The target is the mycobilin-producing heme oxygenase.

Target sequence: MPVVKINAIEVPADAGPELEKRFAHRAHAVENSPGFLGFQLLRPVRGEDRYFVVTHWESDEAFQAWANGPAKEAHAGHRANPVATGASLLEFEVVLDVASTDQAG

Starting minibinder: GKEEVEKEVEKMKKALIGKSEKEQFLIVLKLYDFIVDEGVKFSDVYEKVKKTFKELEKELGKFAKDWLYMLLVFSMFH

Backbone model:
Amino acid sequence: MPVVKINAIEVPADAGPELEKRFAHRAHAVENSPGFLGFQLLRPVRGEDRYFVVTHWESDEAFQAWANGPAKEAHAGHRANPVATGASLLEFEVVLDVASTDQAG
Amino acid sequence: GKEEVEKEVEKMKKALIGKSEKEQFLIVLKLYDFIVDEGVKFSDVYEKVKKTFKELEKELGKFAKDWLYMLLVFSMFH
């Protein structure tokens, strides 16, 4: 099942443009990790004050494989990767996905 | 290389002390720029960076986790 993972980043006042420059400068060099479907950087406008880094994945397993990195020594137990358990990480399953299309005739 | 990135992480730790939130954020962004310039895979230095951000929780507060994850996402733009 496709999933969406959102990192909600608190960005200090007046620092947003520097964050945006880094993402924009490197947007064309996105590493093609297995199961990665896309990325969006969202600037807050109203109702939310944080930037959202939105990533789309074919499955939670694809995300977890990326978040855990290449074959580092894995320790058994509850000490999972902090990325997957961070308070700023919002996790969703995509239960409905409707693309807009131009209507032909 | 990896050794140079680990030295830069230690420099960042010192440079963050007493700075405004904006200055701290910009210093963290410079660390990312340095990692890219060194051609180092973020996975190779992640444990050092993660440990450092955990040590900095009192200085950075809630930003520590957010900014560590931000660096991890940046590593996709290698």

Every structure and outcome here is a computational prediction, and none comes from an assay.

Is p.Phe25Tyr in the binder harmful or helpful to the complex with the target?

Result: Harmful, in the prediction. In the parent (the best design so far, here the starting one), Phe25 on helix 2 nestles among the target's Val11, Pro12, Ala15 and Leu19. With tyrosine, the binder cannot be placed reliably on the target. The only addition is a hydroxyl, which suggests that this nonpolar patch has little room or no partner for a polar group.

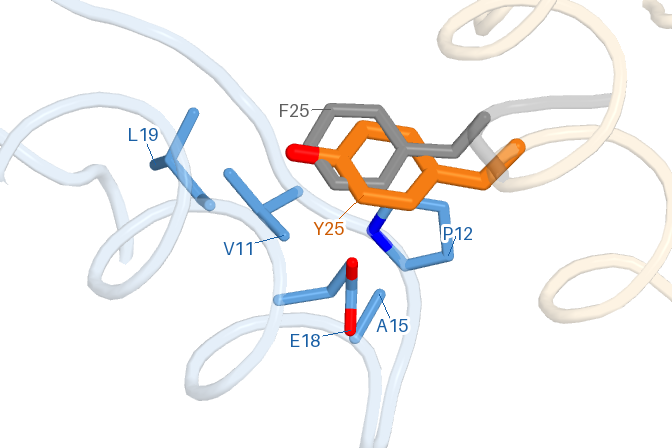
The p.Phe25Tyr site, with the old side chain in gray, the new one in orange, and target Val11, Pro12, Ala15, Glu18 and Leu19 in blue. Only one of the repeated predictions is pictured each time, with dashes for its possible hydrogen bonds; a bond that most other predictions lack is treated as absent in the text.

Consider p.Ser43Glu. Does it raise, lower, or preserve binding to the target?

Result: It is predicted to preserve it. Ser43 on binder helix 3 rests against target Pro70, and glutamate does the same. The new charge finds no partner, and the parent stays as it is.

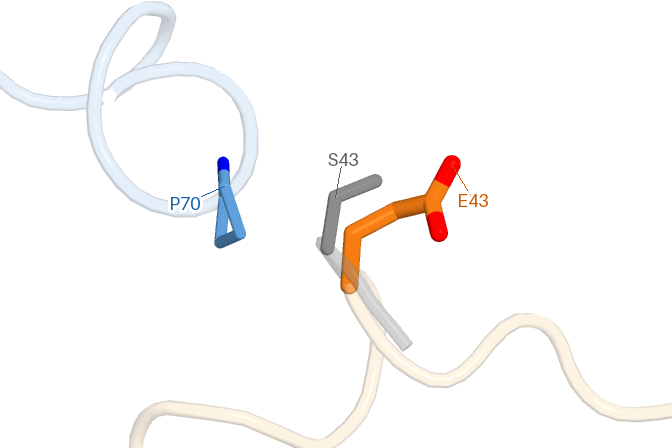
The p.Ser43Glu mutation beside target Pro70.

Does the p.Met70Asn variant retain less affinity for the target than the parent?

Result: No, its predicted affinity is about the same. Met70 on binder helix 4 lies against target Ile9 and Leu19, while the shorter, polar asparagine only grazes Ile9 and Glu10. The binder shifts, losing contacts from its Trp67 and Phe74 and gaining others from Tyr69 and Leu72. These changes may roughly cancel, and the mutation is not kept.

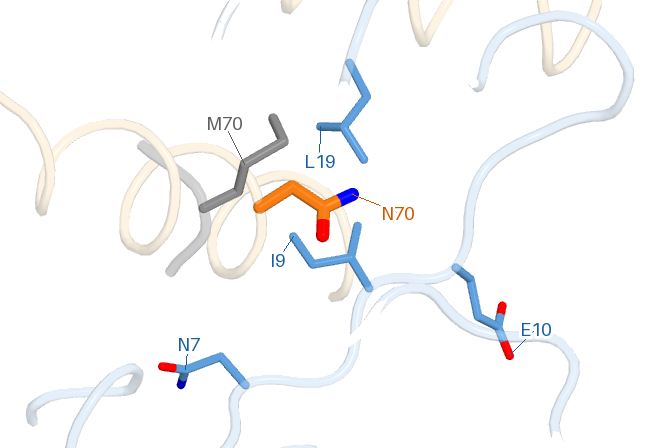
The p.Met70Asn site with target Asn7, Ile9, Glu10 and Leu19.

Would p.Lys62Asn hurt how this binder sticks to the target?

Result: Yes, it's predicted to hurt. Lys62 on binder helix 4 forms a salt bridge with target Glu10. Asparagine is shorter and uncharged, and the variant has no dependable modelled pose. The charge pair probably helps anchor the starting design.

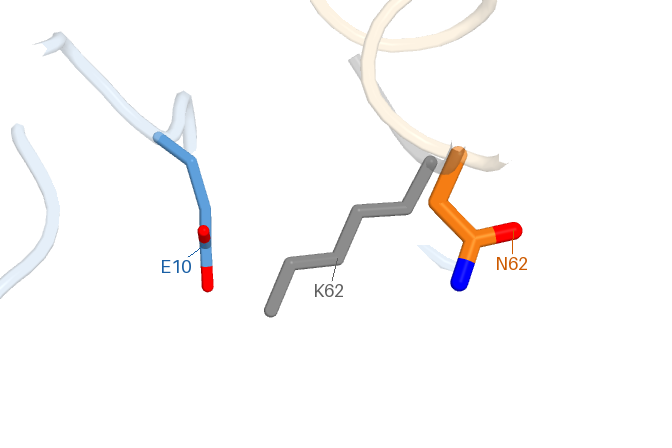
The p.Lys62Asn variant laid onto the parent's pose, with target Glu10.

Is p.Tyr69Phe harmful or helpful to the complex?

Result: Neither; the prediction is roughly neutral. Tyr69 on binder helix 4 touches target Asn7 and Val83, and phenylalanine keeps the Asn7 contact. The hydroxyl makes no hydrogen bond to the target in this pose, which may be why removing it matters little. The parent keeps tyrosine.

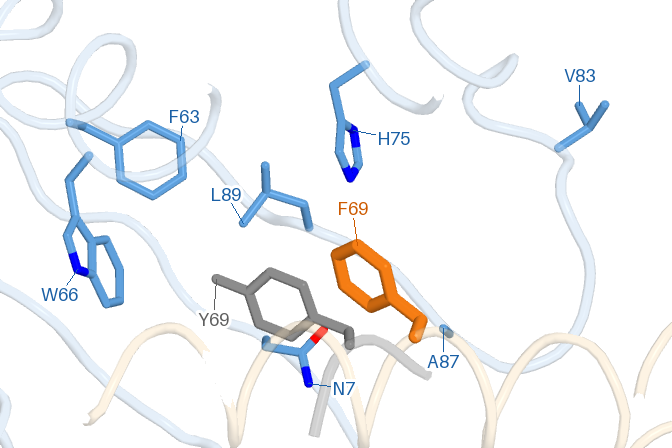
The p.Tyr69Phe site among target residues including Asn7, Trp66, Val83 and Leu89.

Consider p.Leu26Val. Does it raise, lower, or preserve binding?

Result: It lowers predicted binding. Leu26 on binder helix 2 leans on target Glu18, and with valine the binder's placement becomes uncertain. Valine has less reach, and its branching near the backbone suits a helix less well. Either could contribute.

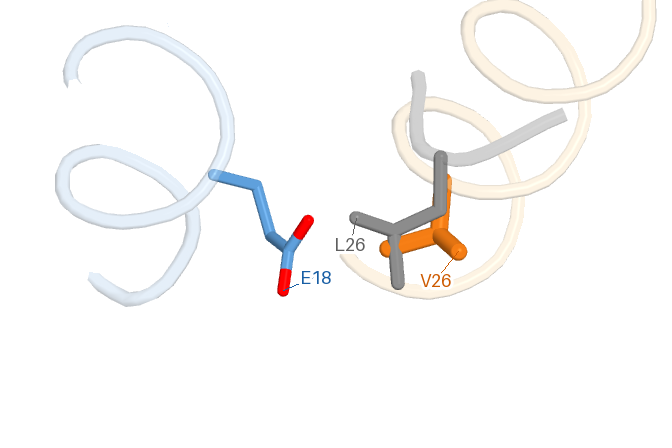
The p.Leu26Val mutation beside target Glu18.

Does the p.Ser43Gln variant retain less affinity than the parent?

Result: No, it is expected to retain about the same. Glutamine gives up serine's contact with target Pro70 and finds no lasting replacement. Binder Leu72 meets Pro70 instead, while binder Lys22 loses its hydrogen bond to the backbone of target Asp14. The parent is unchanged.

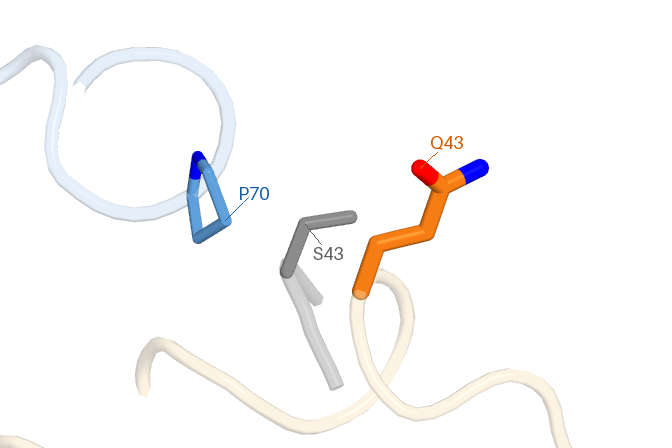
The p.Ser43Gln site with target Pro70.

Would p.Ser43Trp hurt how the binder sticks?

Result: No, it is predicted to have no real effect. The large ring reaches target Ala67 and Asn81 as well as Pro70. However, binder Lys22 loses its hydrogen bond to target Asp14, and binder Val36 parts from target Arg26. More contact at one position need not improve the whole complex, and serine stays.

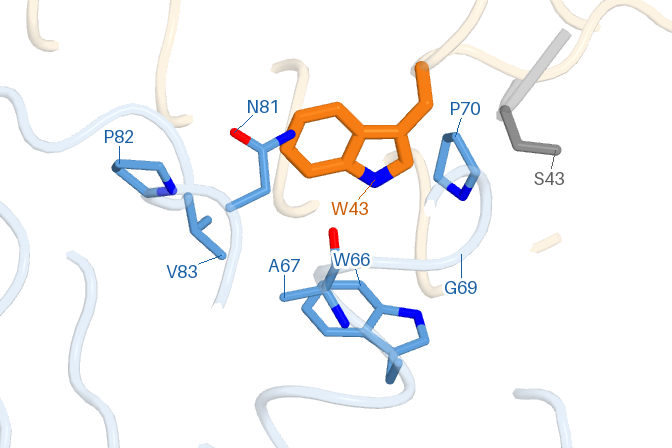
The p.Ser43Trp site among target residues including Ala67, Pro70 and Asn81.

Is p.Leu72Glu harmful or helpful to the complex?

Result: Helpful, by a large predicted margin, and this variant becomes the parent. Leu72 on binder helix 4 sits against target Val83, whereas glutamate has no consistent target contact. The binder settles into a different pose, in which its Tyr69 touches target Ser88 and hydrogen-bonds to that residue's backbone, and its Asp66 meets target Glu10. Hydrogen bonds from binder Lys22 and Trp67 to the target backbone disappear.

The glutamate's own contacts don't explain the gain. Perhaps replacing a greasy side chain with a charged one favors a better seating of the helix.

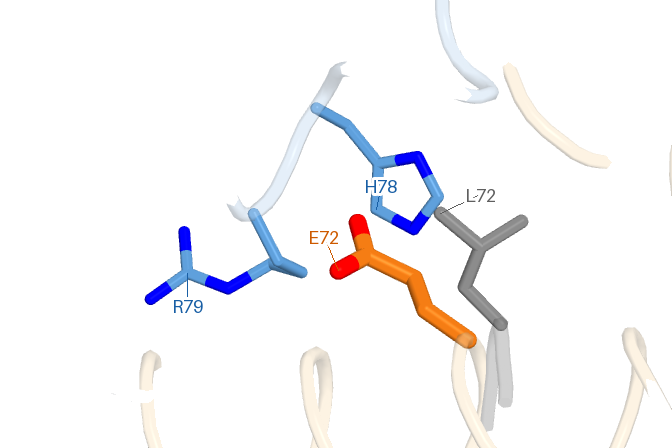
The p.Leu72Glu site with target His78 and Arg79, the earlier binder laid onto the variant's pose.

Consider p.Phe74Leu. Does it raise, lower, or preserve binding?

Result: It raises predicted binding, and it joins Glu72 in the parent. Phe74 on binder helix 4 contacts target Leu19, Arg22 and Phe23. Leucine keeps the two hydrophobic partners, while binder Tyr32 takes up contact with Arg22. A somewhat smaller nonpolar side chain may fit more comfortably against this target helix.

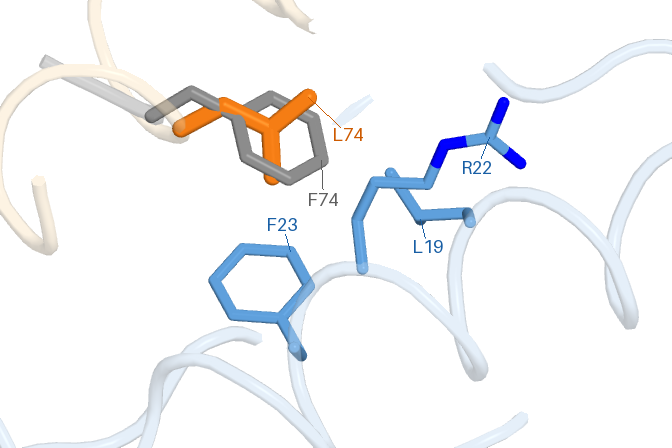
The p.Phe74Leu site with target Leu19, Arg22 and Phe23.

Does the p.Met70Val variant retain less affinity than the parent?

Result: No, the computed outcome is about the same. Binder Met70 now rests on target Ile9, and valine only brushes Ile9, Glu10 and Leu19. Together with the asparagine variant, this suggests that close packing here adds little. Methionine remains.

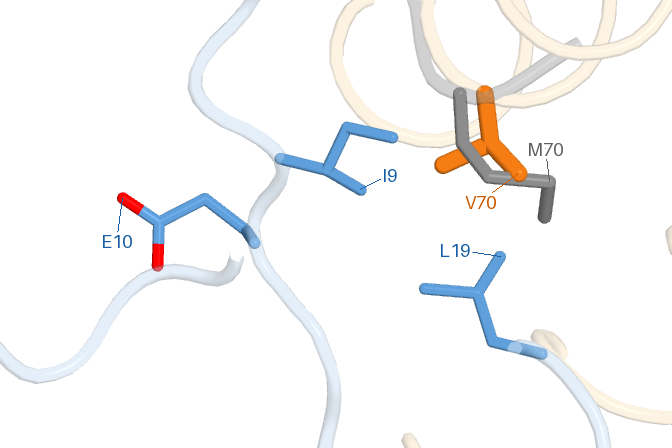
The p.Met70Val site with target Ile9, Glu10 and Leu19.

Would p.Phe63Arg hurt how the binder sticks?

Result: No, likely no real effect, going by the prediction. Phe63 on binder helix 4 has no persistent target contact in this parent, and arginine adds a salt bridge to target Glu10. Surface charge pairs often repay little more than the cost of shedding water, which may apply here. The mutation is not carried forward.

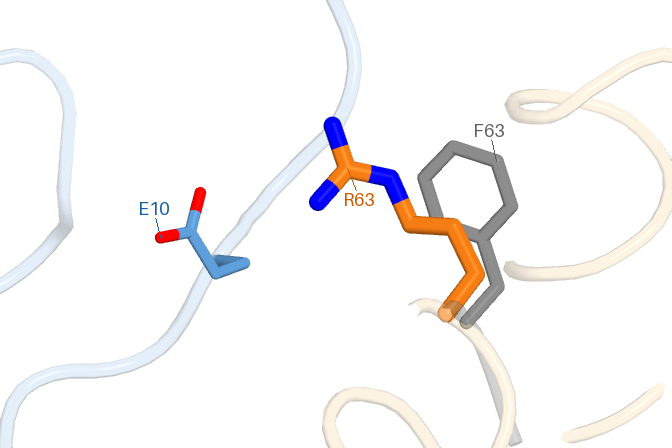
The p.Phe63Arg mutation beside target Glu10.

Is p.Phe77Leu harmful or helpful to the complex?

Result: Harmful, and the predicted loss is large. Phe77, near the end of binder helix 4, fills a pocket lined by target Phe23, Val30, Phe39, Val53, Thr55 and Trp66. Leucine reaches only Phe23 and Phe39. The pose shifts, separating binder Leu74 from target Leu19 and binder Met76 from target Val83. Being hydrophobic is apparently not enough for this broad, partly aromatic pocket.

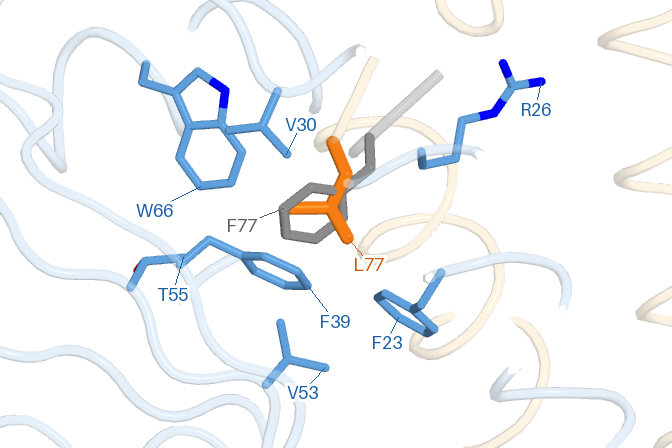
The p.Phe77Leu site with target Phe23, Arg26, Val30, Phe39, Val53, Thr55 and Trp66.

Consider p.Tyr69Gln. Does it raise, lower, or preserve binding?

Result: It is predicted to lower it. In this parent, binder Tyr69 hydrogen-bonds to target Asn7 and lies against both Asn7 and Ser88. Glutamine keeps the hydrogen bond but loses the packing. The binder gains contacts with target Glu10, while its Val73 and Leu74 lose target Ile9 and Leu19, respectively. The ring seems to offer support that a flexible polar side chain cannot.

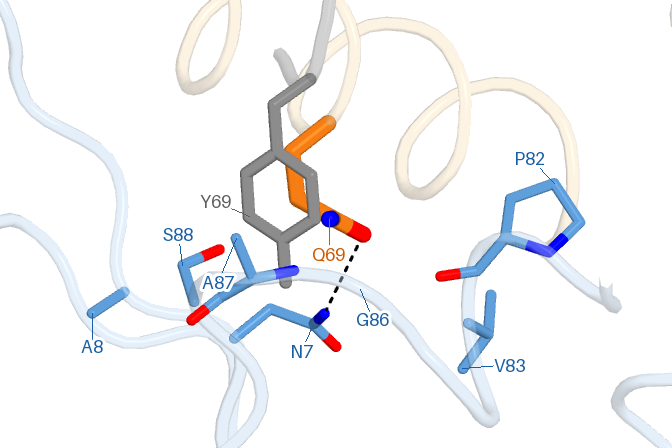
The p.Tyr69Gln site among target residues including Asn7, Val83 and Ser88.

Does the p.Asp33Glu variant retain less affinity than the parent?

Result: Yes, it is predicted to retain less. Asp33 on binder helix 2 forms a salt bridge with target Arg22. The longer glutamate pairs with both Arg22 and Arg26, and binder Tyr46 and Tyr69 gain contacts too, so the contacts don't explain the decline. An extra salt bridge in a model is no guarantee of a better design.

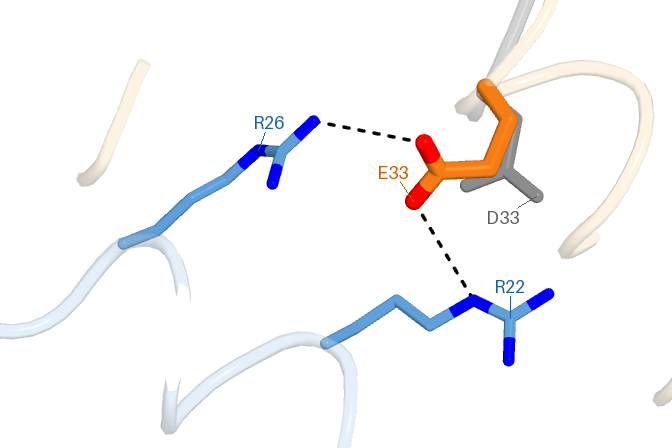
The p.Asp33Glu site with target Arg22 and Arg26.

Would p.Phe77Ile hurt how the binder sticks?

Result: Yes, it's predicted to hurt badly. Isoleucine touches target Phe23, Arg26, Val30 and Phe39, but misses Val53, Thr55 and Trp66. The binder moves, and despite some new contacts, its Tyr69 loses both the hydrogen bond to target Asn7 and the packing against Ser88. Leucine misses that same part of the pocket, which points to a need for phenylalanine's reach and flat ring.

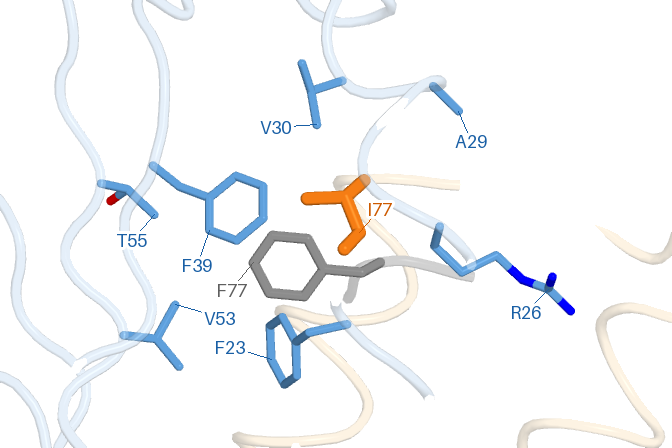
The p.Phe77Ile site among target residues including Phe23, Arg26, Val30 and Phe39.

Is p.Leu74Ala harmful or helpful to the complex?

Result: Very harmful, according to the prediction. Binder Leu74 presses against target Leu19 and Phe23, and alanine's lone methyl group holds on to neither. The pose changes, with contacts rearranging around target Glu10 while binder Val73 loses target Ile9 and binder Met76 loses target Ala67. Since leucine outranks both phenylalanine and alanine, this position appears to prefer intermediate nonpolar bulk.

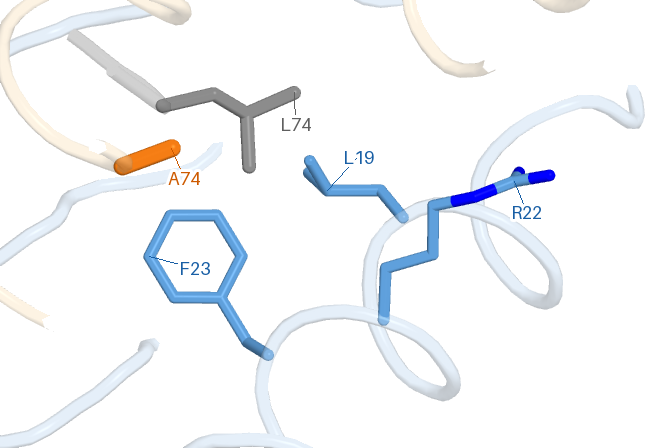
The p.Leu74Ala site with target Leu19, Arg22 and Phe23.

Consider p.Val73Leu. Does it raise, lower, or preserve binding?

Result: It preserves modelled binding. Val73 on binder helix 4 meets Asn7, Ile9 and Val53 on the target's strands. Leucine keeps all of these and adds target Val83. There seems to be room for the extra carbon but little reward for it, and valine stays.

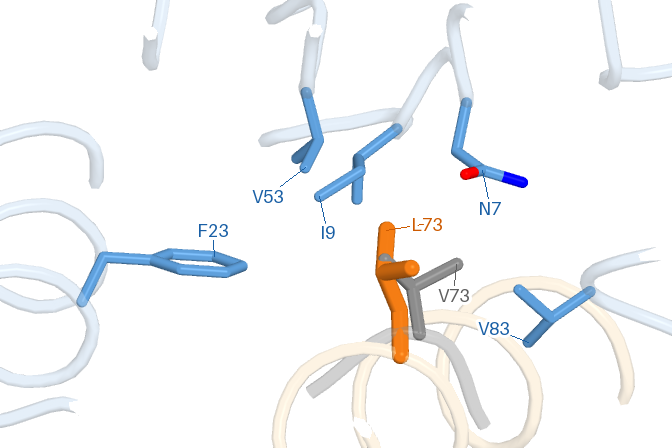
The p.Val73Leu site with target Asn7, Ile9, Phe23, Val53 and Val83.

Does p.Tyr69Phe, now made alongside Glu72 and Leu74, leave the binder with less affinity than the parent?

Result: Yes, its predicted affinity is far lower. Phenylalanine still touches target Asn7 but loses the hydrogen bond to it, along with the Ser88 contact. New contacts with target Glu10 and Leu19 do not compensate. The same mutation is neutral in the starting design, where Tyr69 has no such hydrogen bond, so the hydroxyl probably matters only once the pose gives it a partner.

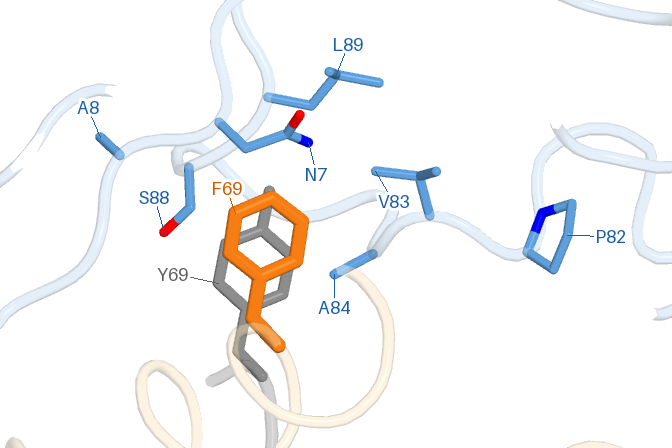
The p.Tyr69Phe site among target residues including Asn7, Pro82, Val83 and Ser88.

The best design overall carries p.Leu72Glu and p.Phe74Leu. It ranks far above the start, and its interface is predicted with confidence.

Final sequence: GKEEVEKEVEKMKKALIGKSEKEQFLIVLKLYDFIVDEGVKFSDVYEKVKKTFKELEKELGKFAKDWLYMLEVLSMFH

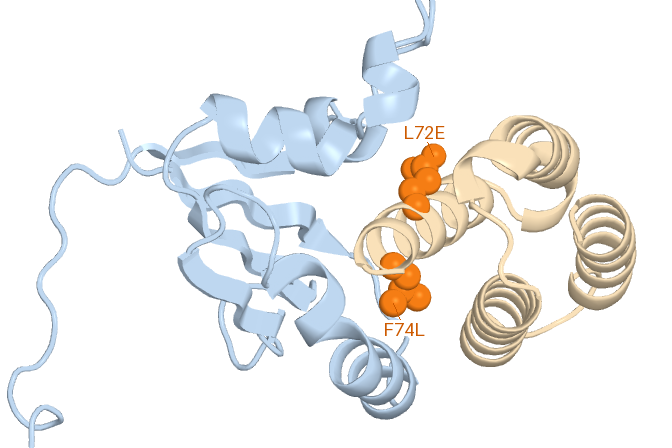
The whole final complex, with the target in pale blue, the binder in pale orange, and the side chains from p.Leu72Glu and p.Phe74Leu as orange spheres.

So what does this target want from a binder? The predictions favor a well-fitted hydrophobic face on binder helix 4. Position 77 does best with phenylalanine, which spans the pocket from target Phe23 to Trp66, and position 74 with a medium-sized leucine against target Leu19 and Phe23. In the final pose, position 69 needs both tyrosine's ring and its hydroxyl at target Asn7. Glutamate is strongly preferred to leucine at binder position 72, where it ends up beside target Pro82, though its benefit may be indirect.

On binder helix 2, the predictions favor the short acidic Asp33 opposite target Arg22, Phe25 in the nonpolar patch around target Pro12, and Leu26 against target Glu18. The last two were varied only in the starting design. So was binder Lys62, whose salt bridge seems useful there but is absent from the final interface. Binder positions 43, 63, 70 and 73 tolerate the substitutions tried, with no clear gain.

The changes to avoid, on these predictions, are swapping the ring at 77 for a branched aliphatic side chain, trimming 74 to alanine or 26 to valine, adding a hydroxyl at 25, removing the one at 69 in the final pose, and lengthening the acid at 33. Extra contacts alone are a poor guide, and a mutation that looks neutral deserves another look whenever the pose moves.